Engineer: Which surface of the target does the binder cover?

Analyst: The C-terminal strand of the sulfur relay protein TusB/DsrH from Pseudoalteromonas, and a neighbouring patch of loop and helix. All structures and changes in binding here are predictions, not measurements.

Engineer: The target sequence is: MSITVHIFSKPLRYYSNNFNLALIGERDKILLQQDACYDQARFAATFNKNLYMLETCSIARGISPANLVTLIDDLSWVDLLVASDKSITW

The starting 93-residue minibinder is: MKIVKRKYKEEVDGNKVILEVKVIKIFGRIILIIIFKVNDEVDEPTFDFKNFEDLKERVKLLADNGYLNAKGYKKLEKQKKVIMDAIEELENQ

Modelled complex:
């Protein structure tokens, strides 16, 4: 079973009118970058999943990872995307 | 590198709705970029998949559930067809 990587760059409210948890598979990965990082707690609560957050975006914004949120550096981020069969940037 | 581009424009209730679709095959990956414009609002979901069958299946699923439409507009079949036709055109090149 292949895993889809979902990338969010904006706060959840930009997506919330049309978003359905059924679109995110149980094993899919969620990566937060840019201003989505400000909303990490809401993303984690809404999707009830562990999340990745890009470290450079976290540092640039002065944000510490919340519970269930794992920082990922640029090289690991690229490795994750290259290793994935599918990604969707929302 | 292979590329297909499609554009669809429609006026709905006095609002200009524009759909732009780009499908690119490069380095063994298929990149689908969908741009929805409604007046000043722009959404640009982007797909990076390794095969056409998976991409088509995912696009059908999202379109059928109302997630690949211009914000607030439910003309699924026309938008879905434009997107699917672009993917299939690239697949058949």
């Amino acid at each position: 079973m292949s895993i889809t990587v979902h990338i969010f760059s904006k706060p959840l409210r930009y997506y919330s009118n049309n978003f359905n948890l059924a679109l995110i598979g149980e094993r899919d990965k969620i990566l937060l970058q840019q201003d989505a990082c400000y909303d990490q707690a809401r993303f984690a609560a809404t999707f009830n999943k562990n999340l990745y957050m890009l470290e450079t975006c976290s540092i640039a914004r002065g944000i510490s990872p919340a519970n269930l949120v794992t920082l990922i550096d640029d090289l690991s981020w690229v490795d994750l995307l290259v290793a994935s069969d599918k990604s969707i940037t929302w | 590198m292979k590329i297909v581009k499609r554009k669809y424009k429609e006026e709905v209730d006095g609002n200009k709705v524009i759909l732009e679709v780009k499908v690119i095959k490069i380095f063994g990956r298929i990149i689908l970029i969908i741009i929805f414009k409604v007046n000043d609002e722009v959404d640009e979901p982007t797909f990076d998949f390794k095969n056409f069958e998976d991409l088509k299946e995912r696009v059908k699923l999202l379109a059928d559930n109302g997630y690949l439409n211009a914000k607030g507009y439910k003309k699924l079949e026309k938008q879905k067809k434009v997107i699917m036709d672009a993917i299939e055109e690239l697949e058949n090149q």

Each step edits the parent sequence, the best binder so far. Is leucine in place of Phe49, with lysine in place of Arg58, a gain, a loss or neutral?

Analyst: A large predicted loss, with no reliable pose. Phe49, on the binder's pairing strand, rests against target Lys86. Arg58, in its first helix, hydrogen-bonds to target Thr4 and touches Ile88. Either edit could be responsible.

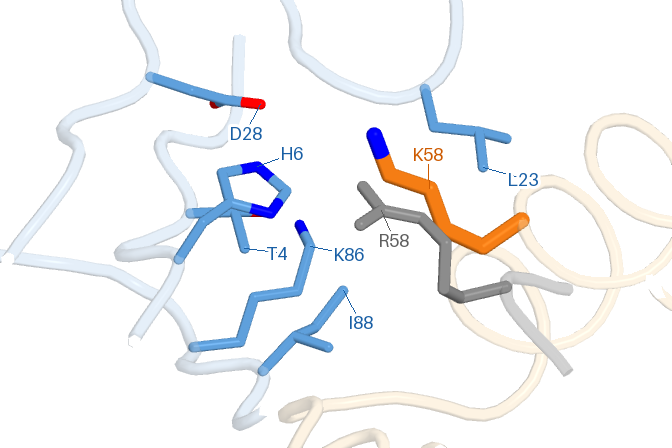
Lysine in place of Arg58 near target Thr4 and Ile88, with the old side chain gray, the new one orange and target residues blue. These views use one predicted model apiece and draw its polar contacts as dashes; the discussion ignores those that don't recur across predictions.

Engineer: What do lysine in place of Pro45 and alanine in place of Leu62 do to affinity?

Analyst: Predicted affinity holds steady, so the parent stays. Alanine keeps leucine's contact with target Trp90 but loses Leu23, while lysine at loop position 45 leans on Trp90, which proline only grazes. These changes may offset each other.

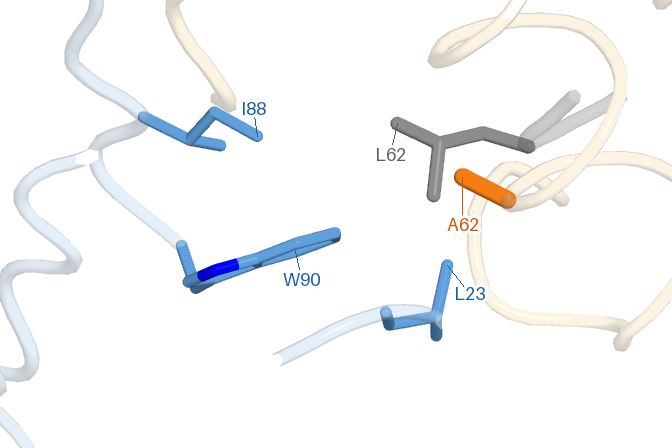
Alanine in place of Leu62, with target Leu23, Ile88 and Trp90.

Engineer: Is binding preserved, improved or reduced with leucine in place of both Ile34 and Phe47?

Analyst: Improved in the prediction, and both edits carry forward. Position 34 makes no lasting target contact, and Leu47 sits against target Ile88 as phenylalanine does. Binder Tyr67 also reaches target Trp90. The core may settle better, but neither edit can be credited alone.

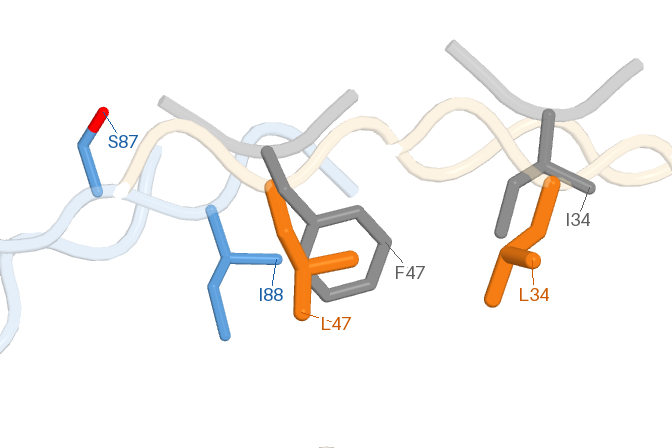
Leucine in place of Phe47 and Ile34, with target Ser87 and Ile88.

Engineer: How would you label threonine in place of Asp48 with serine in place of Gly72?

Analyst: A large computed loss, leaving no dependable pose. Asp48 pairs with target Ser87 through its backbone, which threonine could also do, and Gly72 lies in a loop without steady target contact. The contacts don't explain this result.

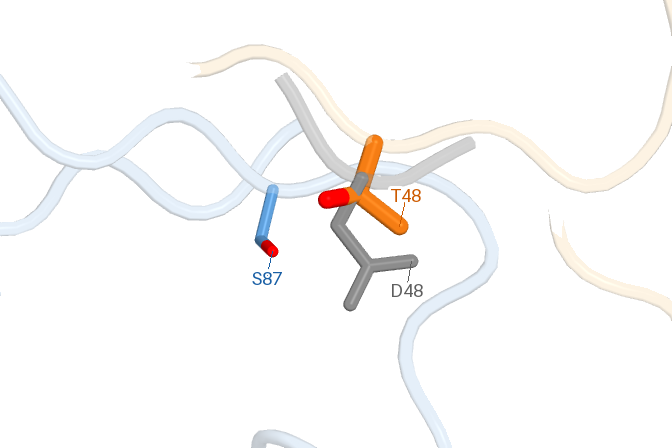
Threonine in place of Asp48, overlaid on the parent's pose beside target Ser87.

Engineer: How does affinity respond to valine in place of Arg29 and arginine in place of Pro45?

Analyst: Predicted affinity falls steeply, and the pose becomes uncertain. Arg29 hydrogen-bonds to the backbone of target Ser84, which a valine side chain cannot do. Pro45 only brushes target Thr89 and has already tolerated lysine, so suspicion leans toward position 29.

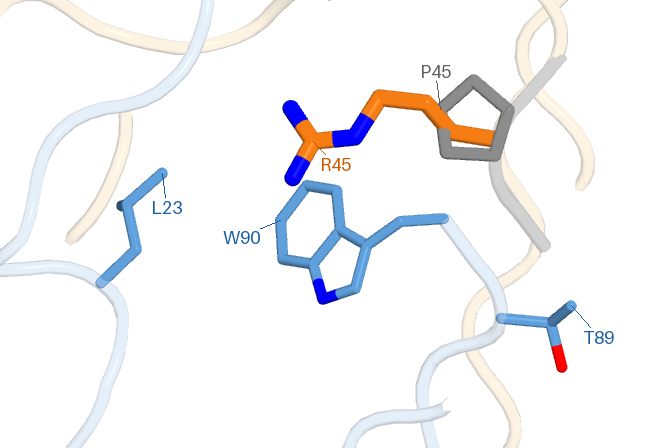
Arginine in place of Pro45, overlaid on the parent's pose near target Thr89 and Trp90.

Engineer: Is binding preserved with serine in place of both Leu47 and Asp48?

Analyst: It is predicted to be greatly reduced, with no trustworthy pose. Small, polar serine is a poor substitute for leucine against greasy target Ile88. That seems a likelier cause than position 48, whose bond to target Ser87 uses the backbone.

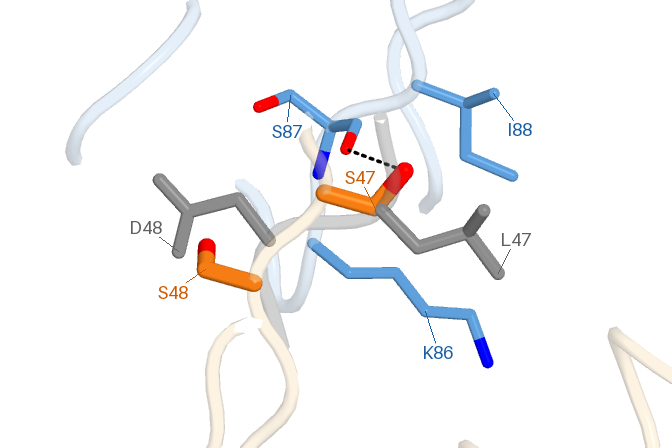
Serine in place of Asp48 and Leu47, with target Lys86, Ser87 and Ile88.

Engineer: Gain, loss or neutral for phenylalanine in place of Leu47 and leucine in place of Asp54?

Analyst: A large modelled loss, without a settled pose. Phe47 contacts target Ile88 in the starting design, so I suspect position 54, where leucine cannot keep aspartate's salt bridge to target Lys86. Phenylalanine might also fit poorly now that Leu34 is present.

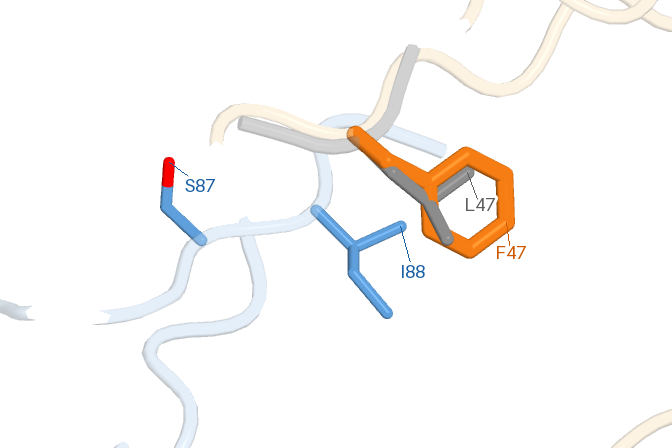
Phenylalanine in place of Leu47, with target Ser87 and Ile88.

Engineer: What happens to affinity with glutamate in place of Thr46 and histidine in place of Asp48?

Analyst: It drops sharply in the prediction, and no convincing pose remains. The original residues make backbone hydrogen bonds to target Thr89 and Ser87. Threonine favors strand geometry, so losing it may loosen the pairing, though histidine could also be the cause.

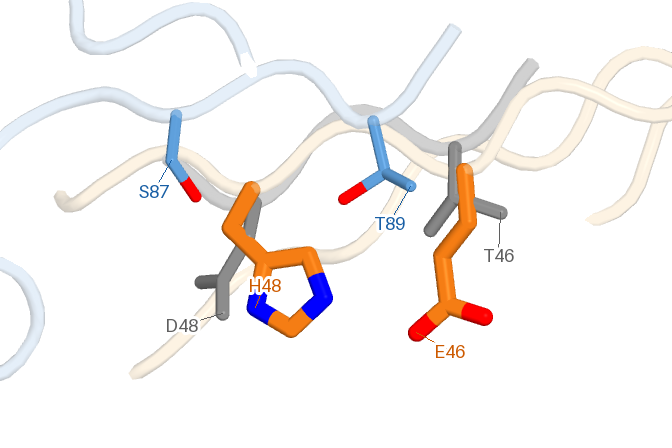
Histidine in place of Asp48 and glutamate in place of Thr46, overlaid on the parent's pose beside target Ser87 and Thr89.

Engineer: Is binding improved, preserved or reduced by methionine in place of Leu62?

Analyst: Predicted binding improves, and Met62 joins the parent sequence. It keeps target Trp90 and gives up Leu23. Binder Pro45 now meets Trp90, Phe49 reaches Ile88, and Arg58 switches its hydrogen bond from Thr4 to the Leu23 backbone. Flexible methionine may let the surfaces nest better, even though Asp54 loses its salt bridge to target Lys86.

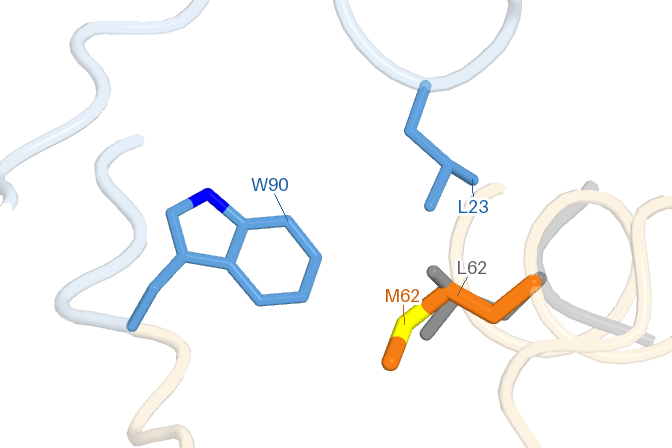
Methionine in place of Leu62, with target Leu23 and Trp90.

Engineer: Which label fits isoleucine in place of Leu47 with serine in place of Asp48?

Analyst: Loss, predicted to be large, with the pose unresolved. Isoleucine is still hydrophobic but branches nearer the backbone, which may spoil the fit against target Ile88. Serine at the position paired with target Ser87 is not cleared by this step.

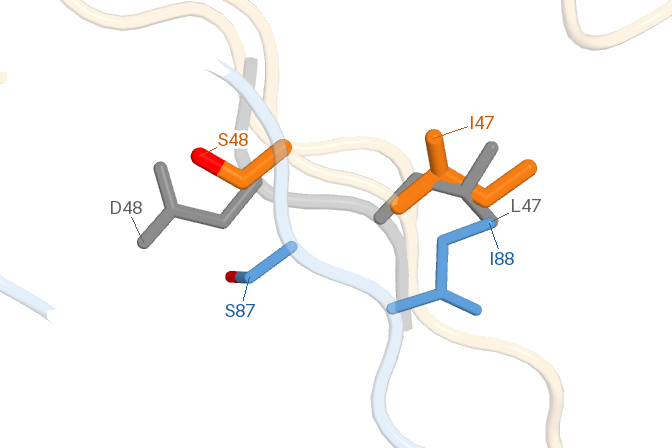
Serine in place of Asp48 and isoleucine in place of Leu47, overlaid on the parent's pose beside target Ser87 and Ile88.

Engineer: What does phenylalanine in place of Pro45 do to affinity?

Analyst: It lowers predicted affinity. Both residues touch target Trp90, but binder Phe49 loses target Ile88, while binder Tyr67 picks up Tyr15 and Phe19. The bulky ring may nudge the binder out of its better seating.

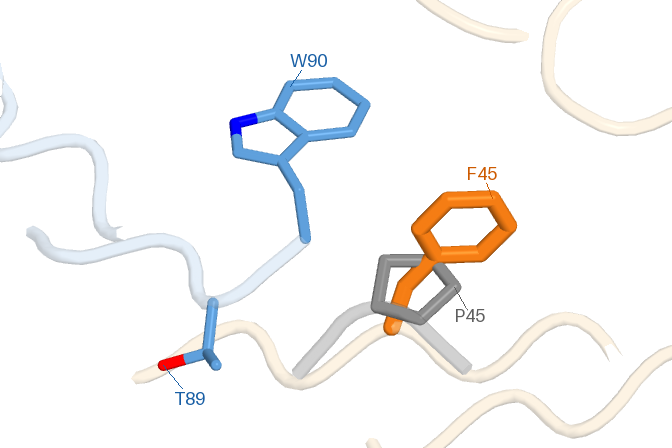
Phenylalanine in place of Pro45, with target Thr89 and Trp90.

Engineer: How does binding fare with isoleucine in place of Leu61 and histidine in place of Tyr67?

Analyst: The model has it reduced. Isoleucine only skims target Leu23, which leucine covers, and histidine trades tyrosine's contacts with target Leu23 and Trp90 for Phe19. Both edits thin the cover over this hydrophobic patch, a plausible cause.

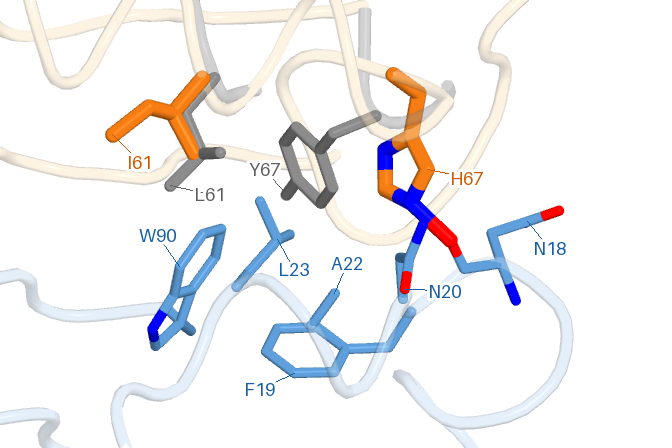
Histidine in place of Tyr67 and isoleucine in place of Leu61, with target Phe19, Leu23 and Trp90.

Engineer: Is tyrosine in place of Arg29, with leucine in place of Phe49, a gain, a loss or neutral?

Analyst: A large predicted loss, with no credible pose. The edits remove the arginine that bonds to target Ser84 and the ring spanning target Lys86 and Ile88. Both positions feature in earlier losses, but always alongside another edit.

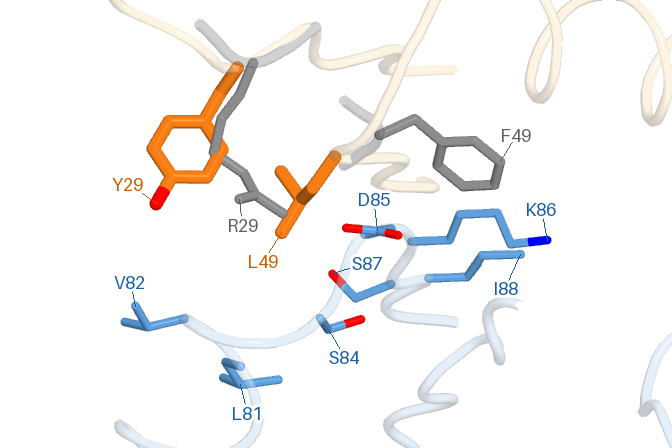
Leucine in place of Phe49 and tyrosine in place of Arg29, overlaid on the parent's pose near target Ser84, Lys86 and Ile88.

Engineer: Where does affinity go with tyrosine in place of Arg58 and phenylalanine in place of Leu68?

Analyst: Up, by prediction, and both edits are kept. Tyr58 retains arginine's hydrogen bond to the target's Leu23 backbone and its Ile88 contact, and adds Trp90. Phe68 just brushes target Asn18, while binder Met62 regains Leu23 and Tyr67 bonds to Asn18. A ring with a polar tip seems well suited here, though the two edits are not separated.

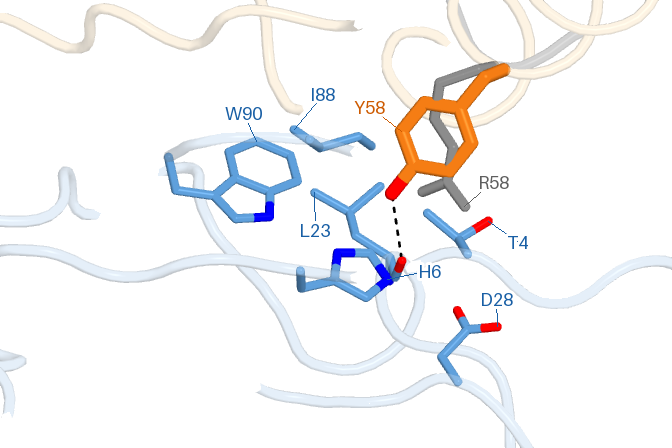
Tyrosine in place of Arg58, with target Leu23, Ile88 and Trp90.

Engineer: Is binding preserved, improved or reduced with asparagine in place of Phe49 and histidine in place of Leu61?

Analyst: Greatly reduced, as modelled. Asn49 keeps target Lys86 but loses Ile88, and binder Asp54 loses Lys86. His61 stays on target Leu23 and adds a hydrogen bond to the Ala22 backbone, which probably cannot repay putting polar groups in two hydrophobic positions.

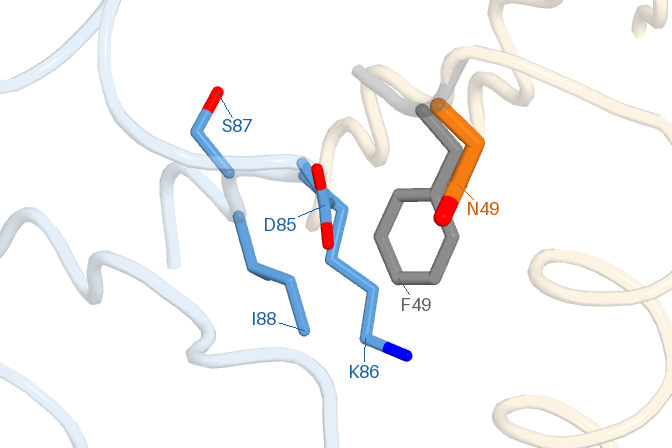
Asparagine in place of Phe49, with target Lys86 and Ile88.

Engineer: How would you classify aspartate in place of Glu41?

Analyst: Neutral in the prediction, so the parent stands. Glutamate only grazes target Ser16 and Asn17, and the shorter aspartate makes no lasting contact. That touch apparently contributes little.

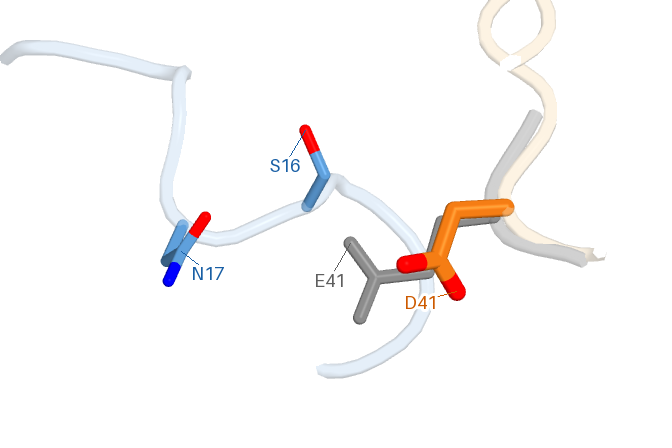
Aspartate in place of Glu41, with target Ser16 and Asn17.

Engineer: What do lysine in place of Val12 and serine in place of Asp48 do to affinity?

Analyst: Nothing meaningful is predicted, and neither is kept. Position 12 has no steady target contact, and Ser48 preserves the backbone bond to target Ser87. This points to position 47 in the two earlier Ser48 losses, although the parent has changed since.

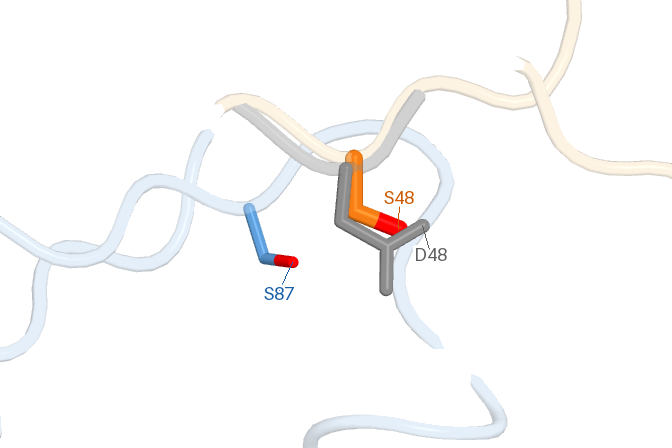
Serine in place of Asp48, with target Ser87.

Engineer: Does binding change with threonine in place of Leu76?

Analyst: It is predicted to be preserved, and the parent stays. Neither residue makes lasting target contact from this spot in the binder's second helix.

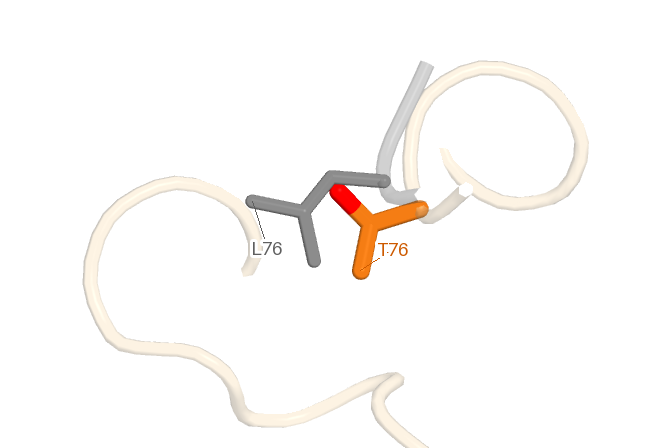
Threonine in place of Leu76, with no target residue close enough to draw.

Engineer: Which design is best overall?

Analyst: The one carrying Leu34, Leu47, Tyr58, Met62 and Phe68. It is predicted to bind far better than the start, with a confidently modelled interface.

Its sequence is: MKIVKRKYKEEVDGNKVILEVKVIKIFGRIILILIFKVNDEVDEPTLDFKNFEDLKEYVKLMADNGYFNAKGYKKLEKQKKVIMDAIEELENQ

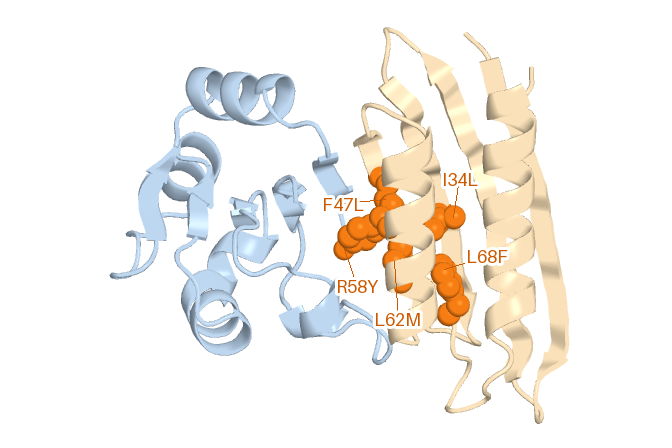
The final complex, with the target pale blue, the binder pale orange and side chains that differ from the start as orange spheres.

Engineer: What does this target want from a binder?

Analyst: The predictions favor a strand whose backbone at binder positions 46, 48 and 50 pairs with target Thr89, Ser87 and Asp85. Lys50 adds a salt bridge to Asp85, and Arg29 bonds to the Ser84 backbone. They also favor hydrophobic cover for target Ile88, Trp90 and Leu23, supplied by binder Leu47, Phe49, Leu61, flexible Met62 and aromatic Tyr58 and Tyr67, with compact Pro45 at the edge.

They disfavor phenylalanine at 45 and, on the evidence of paired edits, polar residues at 47, 49 or 61, isoleucine at 47, leucine at 49 or 54, and replacing Arg29 or Tyr67. Positions 12, 41 and 76 look tolerant, and position 48 can take serine provided the strand pairing holds.